The target is a DUF1493 domain-containing protein from an unclassified Pseudomonas, with the sequence: MNLAPHFPDDRPMHLLMQLLHEELGLPERKTISLGTCVNFDLGCDGADARQLMEALEEQFDVDLNDFDSHRYFHPEGQDLSLKRRAKGRGEKLPMTIGMLYQLIKTQHWDTAELERL

The starting binder is a nanobody (VHH) with the sequence: EVQLVESGGGLVEAGGSLRLSCVASGLTLYISAMAWFRQVPGQEREFVSHIKLIGGKTYYADSVKGRFTISRDNAKNAMYLQMNELKPDDTAVYYCAARVGLMGSITEPSEYDFWGQGTQVTVSS

Predicted starting complex, target first:
Amino acid sequence: MNLAPHFPDDRPMHLLMQLLHEELGLPERKTISLGTCVNFDLGCDGADARQLMEALEEQFDVDLNDFDSHRYFHPEGQDLSLKRRAKGRGEKLPMTIGMLYQLIKTQHWDTAELERL
Amino acid sequence: EVQLVESGGGLVEAGGSLRLSCVASGLTLYISAMAWFRQVPGQEREFVSHIKLIGGKTYYADSVKGRFTISRDNAKNAMYLQMNELKPDDTAVYYCAARVGLMGSITEPSEYDFWGQGTQVTVSS
């Protein structure tokens, strides 16, 4: 795993990267940055997305009351026909490592604040 | 390579107070949580209190809730346990413990990777 220059080297980032590795696996040869998208670049979706958000809440006690999974991820537990219908609803928004880092530091999901990153 | 050193134990009369300290050194950046446990000879270590190092959320065993307060000083790499309204049943060796990385249960001693040597608290009546 290669980290981009200026990647934070503090407790929140170290624990976040451990969690991402455990839940999603991290590419060995690609550079990881705060702009890396867990959904677009790391393939997090469906059940993996639910598990990731549950792990974030459990490990860091973050408040996810304002979090709307459908902004970033397709629904879990659906067959391919439902997934094809979801494609007609427009593009999903990026969820970056930087957004998750900020979530952990502030302890709550603020959609407007995080989407401005 | 994490080292934990407790201090502040001693003899106190029932109803009194003590403040325990735990100073962490070494590779502390990966520590996710710290806790206090206590042990009476012949018994297993008992959960007392826990603090998350991200966000600072605290947890207490029912037997100490309202009487004990866990806190942390990031600048000193120290954790404290303020123990008020002490009872003879609080007599034990108190241990500081630390978890590296992600955690399952906060109350199980097996979830903690590093331990101090302990400090004796004796409450007389």
């Amino acid at each position: 795993m290669n980290l981009a220059p200026h990647f934070p080297d503090d407790r929140p980032m170290h624990l976040l990267m451990q969690l991402l590795h455990e839940e999603l696996g991290l590419p060995e040869r690609k550079t990881i940055s705060l702009g890396t998208c867990v959904n677009f670049d790391l393939g997090c979706d469906g059940a993996d997305a639910r598990q990731l958000m549950e792990a974030l809440e459990e490990q860091f006690d973050v408040d996810l009351n304002d979090f709307d999974s459908h902004r970033y991820f397709h629904p879990e537990g659906q067959d391919l026909s439902l997934k094809r219908r979801a494609k007609g609803r427009g593009e999903k928004l990026p969820m970056t490592i930087g957004m998750l880092y900020q979530l952990i530091k502030t302890q709550h999901w603020d959609t407007a604040e995080l989407e401005r990153l | 390579e994490v080292q934990l050193v407790e201090s502040g134990g001693g003899l106190v009369e029932a109803g009194g107070s003590l403040r325990l300290s735990c100073v962490a050194s070494g590779l502390t950046l990966y520590i996710s949580a710290m806790a206090w446990f206590r042990q009476v000879p012949g018994q297993e270590r008992e959960f007392v209190s826990h603090i998350k190092l991200i966000g600072g959320k605290t947890y207490y065993a029912d037997s100490v809730k309202g009487r004990f307060t866990i806190s942390r000083d990031n600048a000193k790499n120290a954790m404290y346990l303020q123990m008020n309204e002490l009872k003879p049943d609080d007599t034990a060796v108190y241990y500081c413990a630390a978890r590296v990385g992600l955690m399952g249960s906060i109350t199980e001693p097996s979830e903690y990777d590093f331990w101090g040597q302990g400090t004796q608290v004796t409450v007389s009546s």

The site spans two helical stretches of the target, one around Arg11, His14, Leu15 and Gln18, the other around Gln59 and Phe60, with Asp61 in the adjoining loop. The binder's CDR1 lies along the first stretch, while CDR2 and CDR3 each reach both. Residues are numbered sequentially along each chain, not by an antibody scheme. All structures here are predicted, and every binding outcome is computed from their interfaces, not measured.

Round 1 makes M103Y in CDR3, and predicted affinity increases. Methionine offers only a backbone hydrogen bond to target Gln59. Tyrosine keeps that bond, rests against target Glu22 and Gln59, and hydrogen-bonds to Glu23, so a ring with a polar tip appears to suit this acidic edge. Elsewhere, binder Tyr30 gains a hydrogen bond to target His14, and binder Lys52 gains one to the Gln59 backbone. This variant becomes the working design.

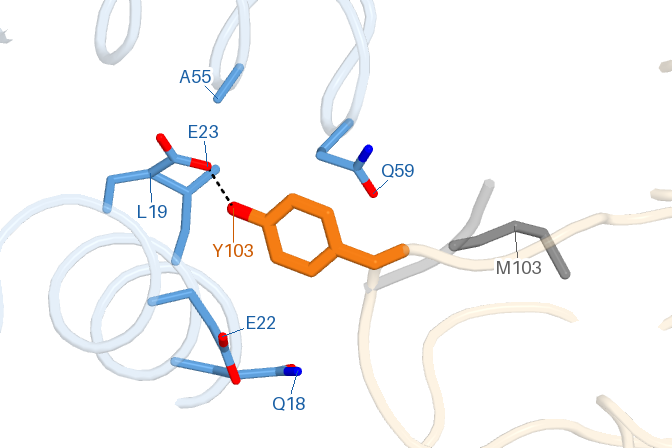
M103Y beside target Glu22, Glu23 and Gln59, with the old side chain in gray, the new one in orange and target residues in blue. The close-ups each come from a single predicted structure, whose polar contacts are dashed; a bond that most other predictions lack is treated as absent in the text.

Round 2 tries K52G in CDR2, which is expected to reduce affinity sharply. The lysine forms a salt bridge with target Asp61 and hydrogen-bonds to the backbone of Glu58 and Gln59, whereas glycine makes no lasting contact. A positive charge probably suits both the carboxylate and the carbonyls at the end of this helix. Lys52 stays.

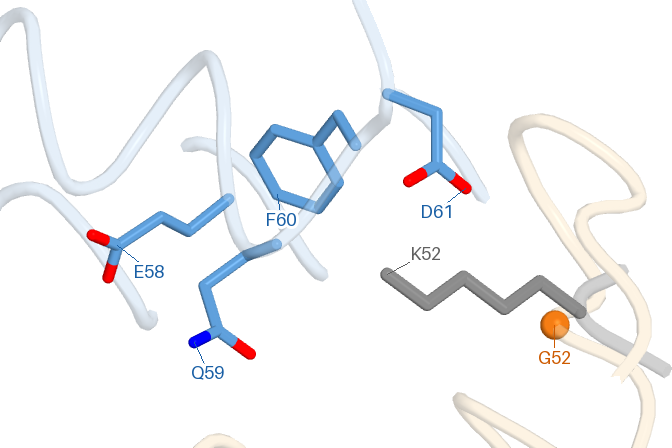
K52G with target Glu58, Gln59, Phe60 and Asp61.

In round 3, G55K in CDR2 leaves the nanobody far less likely to bind, by the model. Gly55 only grazes target Gln107, and the lysine variant cannot be placed reliably on the target. A long side chain may not fit here, although no contacts are available to confirm this. The change is dropped.

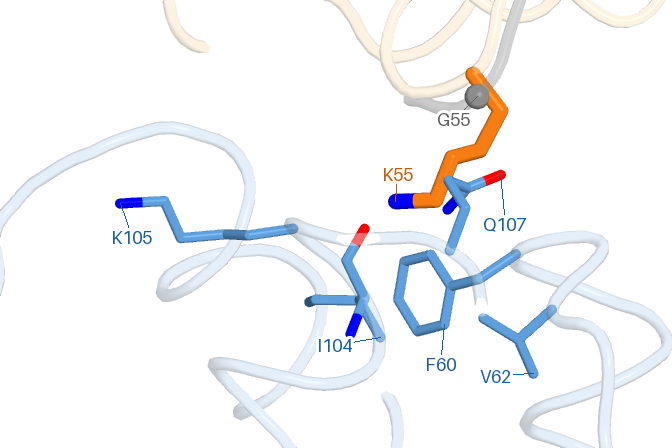
G55K laid onto the working design's pose, near target Phe60, Ile104, Lys105 and Gln107.

Round 4 combines Y30F+S32T+L53N+Y103V across the three CDRs, and predicted affinity decreases steeply. In the working design, Tyr30 meets target His14, Ser32 meets Leu15, Leu53 meets Arg11, and Tyr103 reaches the acidic edge. The variant has no dependable binding geometry and is discarded, with no single change identifiable as the cause.

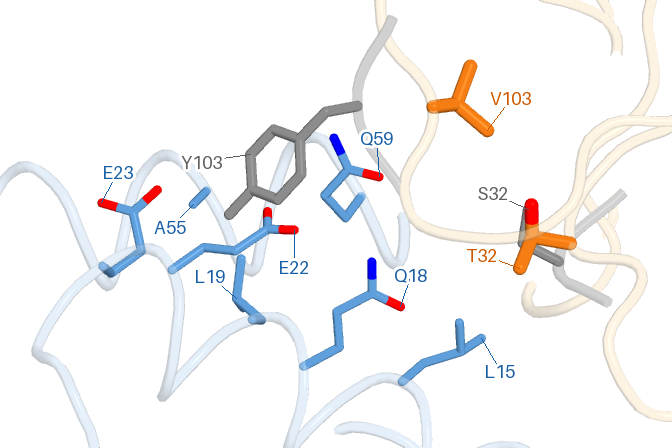
Y103V and S32T with target Leu15, Glu22, Glu23 and Gln59.

Round 5 introduces L29H+Y30T+G55T+L102H, a set expected to reduce affinity greatly. Binder Leu102 had been nestled among target Leu15, Leu19 and Phe60, and binder Leu29 had lain along Asp9 to Arg11. The model now finds no convincing arrangement. A polar histidine may be unwelcome in Leu102's largely hydrophobic surroundings, but the other changes could matter as much. None is kept.

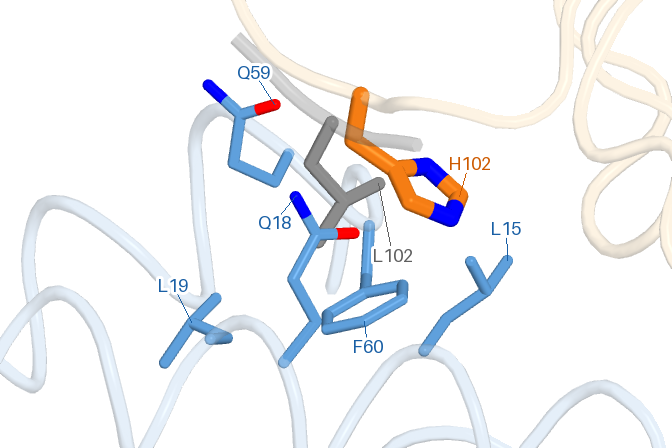
L102H laid onto the working design's pose, among target Leu15, Gln18, Leu19, Gln59 and Phe60.

Round 6 tests Y30F alone in CDR1, and the model rates binding as far less likely. Tyr30 both leans on target His14 and hydrogen-bonds to it, while the phenylalanine variant lacks a trustworthy placement. The missing hydroxyl may matter in this particular working design, where it could supply that bond. Tyrosine is retained.

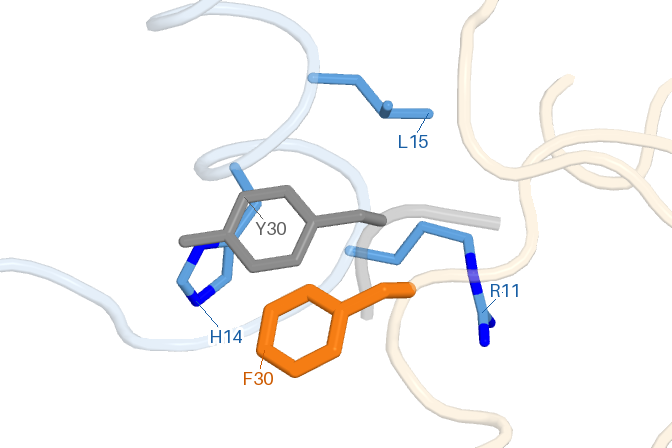
Y30F laid onto the working design's pose, with target Arg11, His14 and Leu15.

With I31L in CDR1, round 7 is expected to enhance affinity. Both residues make the same backbone hydrogen bond to target Arg11, so local contacts do not explain the gain. Elsewhere, binder Lys57 and Val100 acquire backbone hydrogen bonds to target Asp61 and Gln18, respectively, while binder Leu29 loosens from Asp9 to Arg11. Moving the side-chain branch may let the loops settle differently. I31L joins the working design.

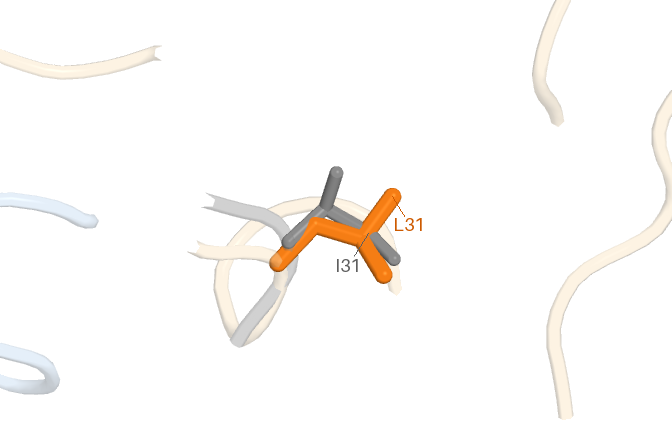
I31L, with no target residue close enough to be drawn.

Round 8 makes Y103T, and predicted affinity decreases. The tyrosine's contact with target Glu22 and its hydrogen bond to Glu23 give way to a faint touch on Gln59. The backbone bonds gained in round 7 also disappear. Threonine has a hydroxyl too, but is presumably too short to deliver it to Glu23. Tyr103 remains.

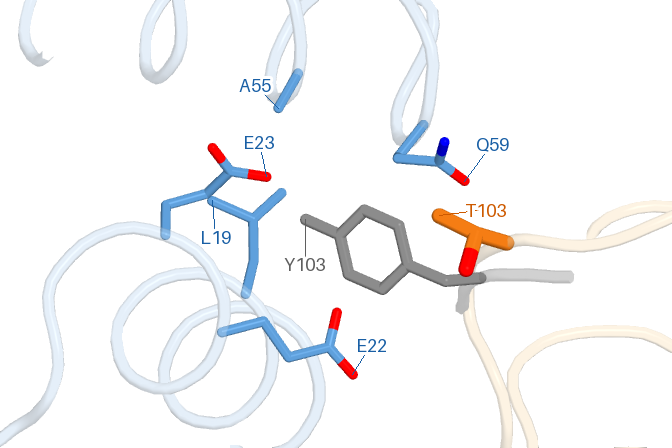
Y103T near target Glu22, Glu23 and Gln59.

Round 9 applies L29I+Y30D+L31D+G101S in CDR1 and CDR3, giving a variant much less likely to bind, by the model. Beforehand, binder Tyr30 rests on target His14, now without the hydrogen bond, and binder Leu31 holds Arg11 through its backbone. Afterwards, no reliable complex emerges. Adjacent aspartates in place of hydrophobic side chains might unsettle CDR1, but their effect is not isolated. The set is rejected.

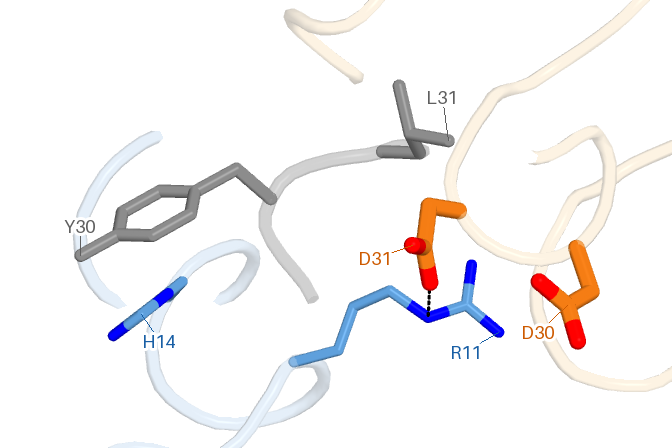
L31D and Y30D with target Arg11 and His14.

Round 10 tries G101R in CDR3, and predicted affinity is essentially unchanged. Arginine, like glycine, merely brushes target Gln18, though binder Tyr103 picks up contact with target Gln59. The position seems to have room for a large side chain without making use of it. The working design keeps glycine.

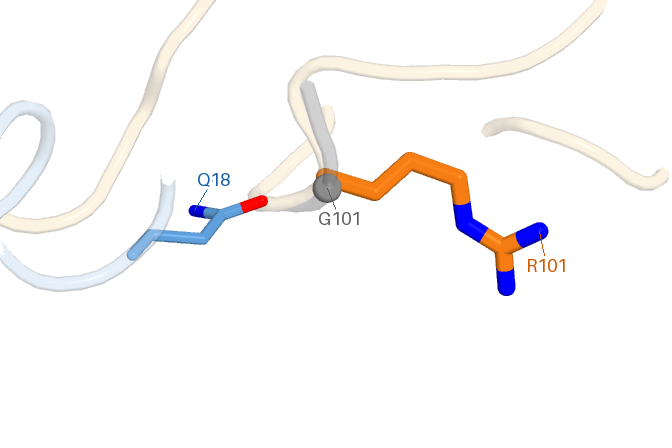
G101R beside target Gln18.

In round 11, L102V in CDR3 is expected to reduce affinity. Valine still touches target Leu15, Gln18 and Gln59 and preserves the backbone hydrogen bond to Gln18, but it no longer reaches Leu19 or Phe60. Being one carbon shorter, it probably leaves this hydrophobic patch partly uncovered. The change is not carried forward.

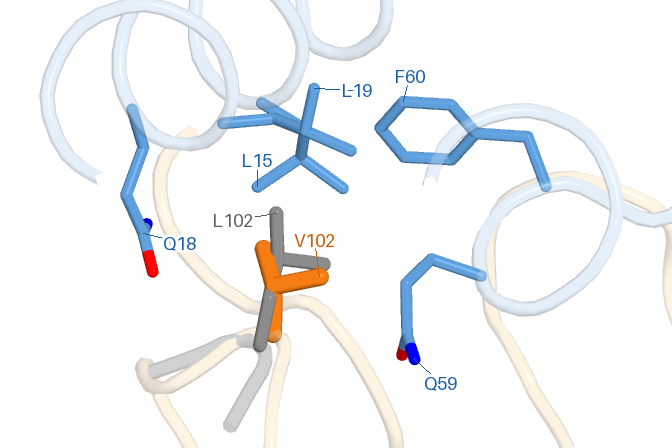
L102V among target Leu15, Gln18, Leu19, Gln59 and Phe60.

Round 12 brings T28L+Y30G+L53Q+G101Q, and predicted affinity decreases by a wide margin. Binder Thr28 and Leu53 had both engaged target Arg11, and the Tyr30 ring had covered target His14. The variant's position on the target is uncertain. Losing the ring and making position 53 polar are plausible causes, but they cannot be separated from the rest. The working design stands.

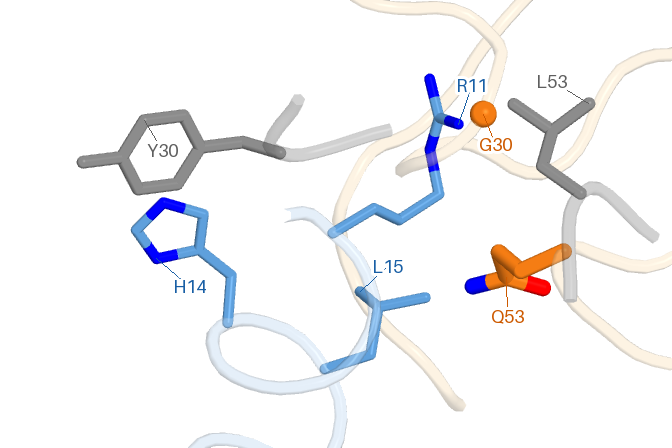
L53Q and Y30G laid onto the working design's pose, near target Arg11, His14 and Leu15.

Round 13 combines G55S+G101S+L102I+E108P in CDR2 and CDR3, and by the model the nanobody is more likely to bind. Where glycine hardly met the target, Ser55 sits against Asp61 and hydrogen-bonds to it. Binder Lys57 exchanges its backbone bond to Asp61 for a salt bridge, and binder Ile54 gains contact with target Ile104. In CDR3, Ile102 keeps all of leucine's contacts, Ser101 only skims target Gln18, and position 108 has no steady partner before or after. The added interactions around Asp61 are a plausible source of the gain, though no change is tested alone. All four enter the working design.

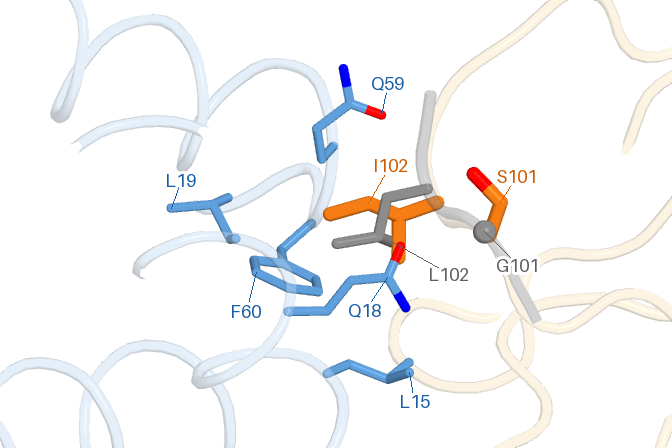
L102I and G101S with target Leu15, Gln18, Leu19, Gln59 and Phe60.

Round 14 repeats Y30F on this working design, and predicted affinity stays about level. Either ring lies against target His14, although binder Leu29 loses contact with target Asp10. Unlike in round 6, the tyrosine has no hydrogen bond to lose, which may explain the different result; firmer contacts elsewhere could also contribute. The cost of a change evidently depends on the surrounding sequence. Tyr30 is kept.

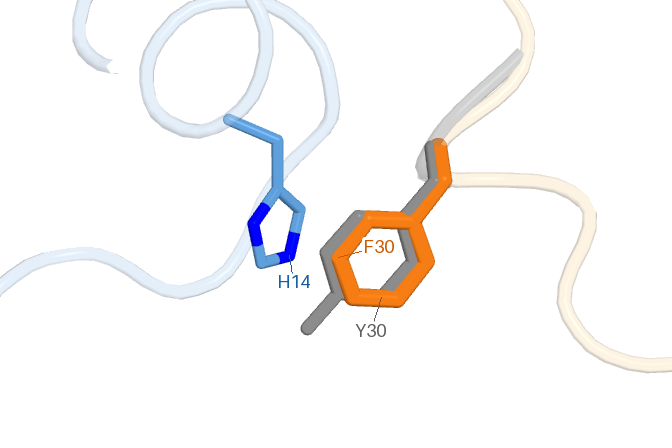
Y30F beside target His14.

Round 15 makes K52L, and binding becomes less likely, by the model. Leucine scarcely reaches target Gln59 and replaces neither the salt bridge to Asp61 nor the bonds to the Glu58 and Gln59 backbone. Binder Ser55 also lets go of Asp61. Together with round 2, this suggests that the position needs lysine's charged tip and that bulk is not enough. Lysine stays.

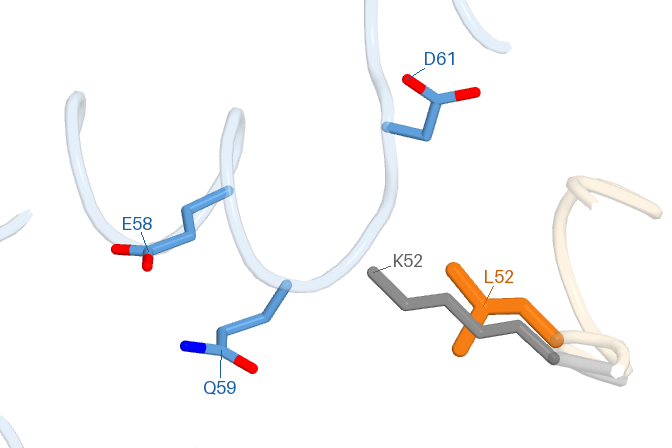
K52L near target Glu58, Gln59 and Asp61.

Round 16 tests S55L, which is expected to reduce affinity severely. Leucine lies against target Gln107 instead of bonding to Asp61, and binder Lys52 loses its hydrogen bonds to the target backbone. As with lysine in round 3, a large side chain here probably crowds CDR2 out of position. Serine is retained.

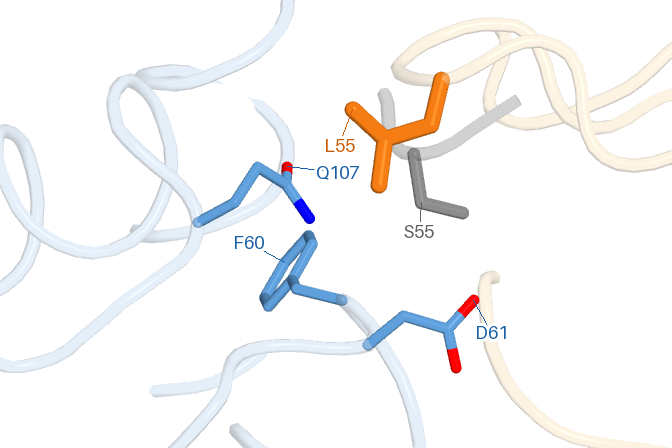
S55L with target Phe60, Asp61 and Gln107.

In round 17 the change is Y103P, and predicted affinity decreases. Proline gives up the contacts with target Glu22, Glu23 and Gln59 for a glancing one with Glu58. Binder Val100 loses its backbone bond to target Gln18, and a new bond from framework Asn74 to target Arg11 apparently does not compensate. Like threonine, proline seems too short, and its rigidity may also reshape CDR3. The change is set aside.

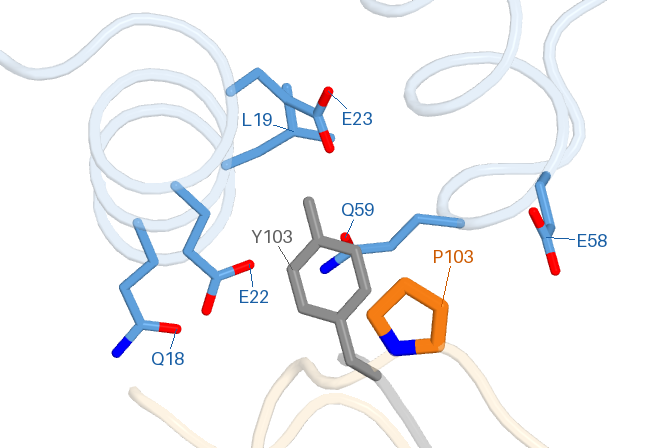
Y103P near target Glu22, Glu23, Glu58 and Gln59.

The best design overall is the one from round 13, which carries I31L+G55S+G101S+L102I+M103Y+E108P. By the model it is far more likely to bind than the starting nanobody, and its interface is predicted with confidence. Its sequence is: EVQLVESGGGLVEAGGSLRLSCVASGLTLYLSAMAWFRQVPGQEREFVSHIKLISGKTYYADSVKGRFTISRDNAKNAMYLQMNELKPDDTAVYYCAARVSIYGSITPPSEYDFWGQGTQVTVSS

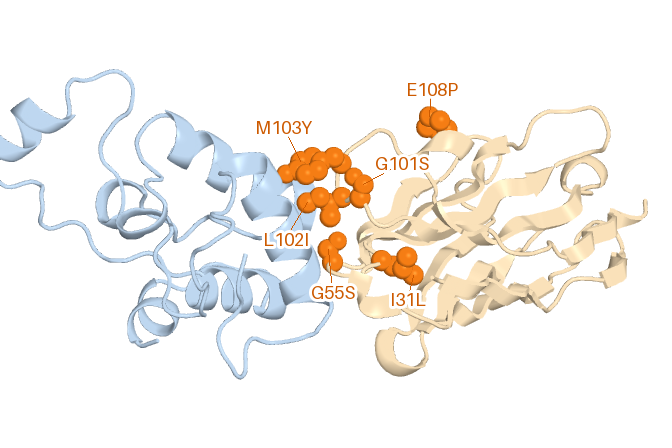
The whole final complex, with the target in pale blue, the binder in pale orange and the side chains that differ from the start as orange spheres.

The predictions favor a binder that surrounds target Asp61 with complementary CDR2 side chains: lysine at 52, another at 57, and a small hydrogen-bonding serine at 55. They favor hydrophobic cover for target Leu15, Leu19 and Phe60, supplied by binder Ile54 together with leucine or isoleucine at 102, and a tyrosine at 103 that reaches target Glu22 and Glu23. In CDR1, the preferred design holds target Arg11 through the backbone of Thr28 and Leu31 and sets an aromatic ring at 30 against target His14, with tyrosine the safer choice. Binder position 101 appears tolerant. The changes to avoid, by the model, are removing the charge at 52, adding a large side chain at 55, and shortening 102 or 103.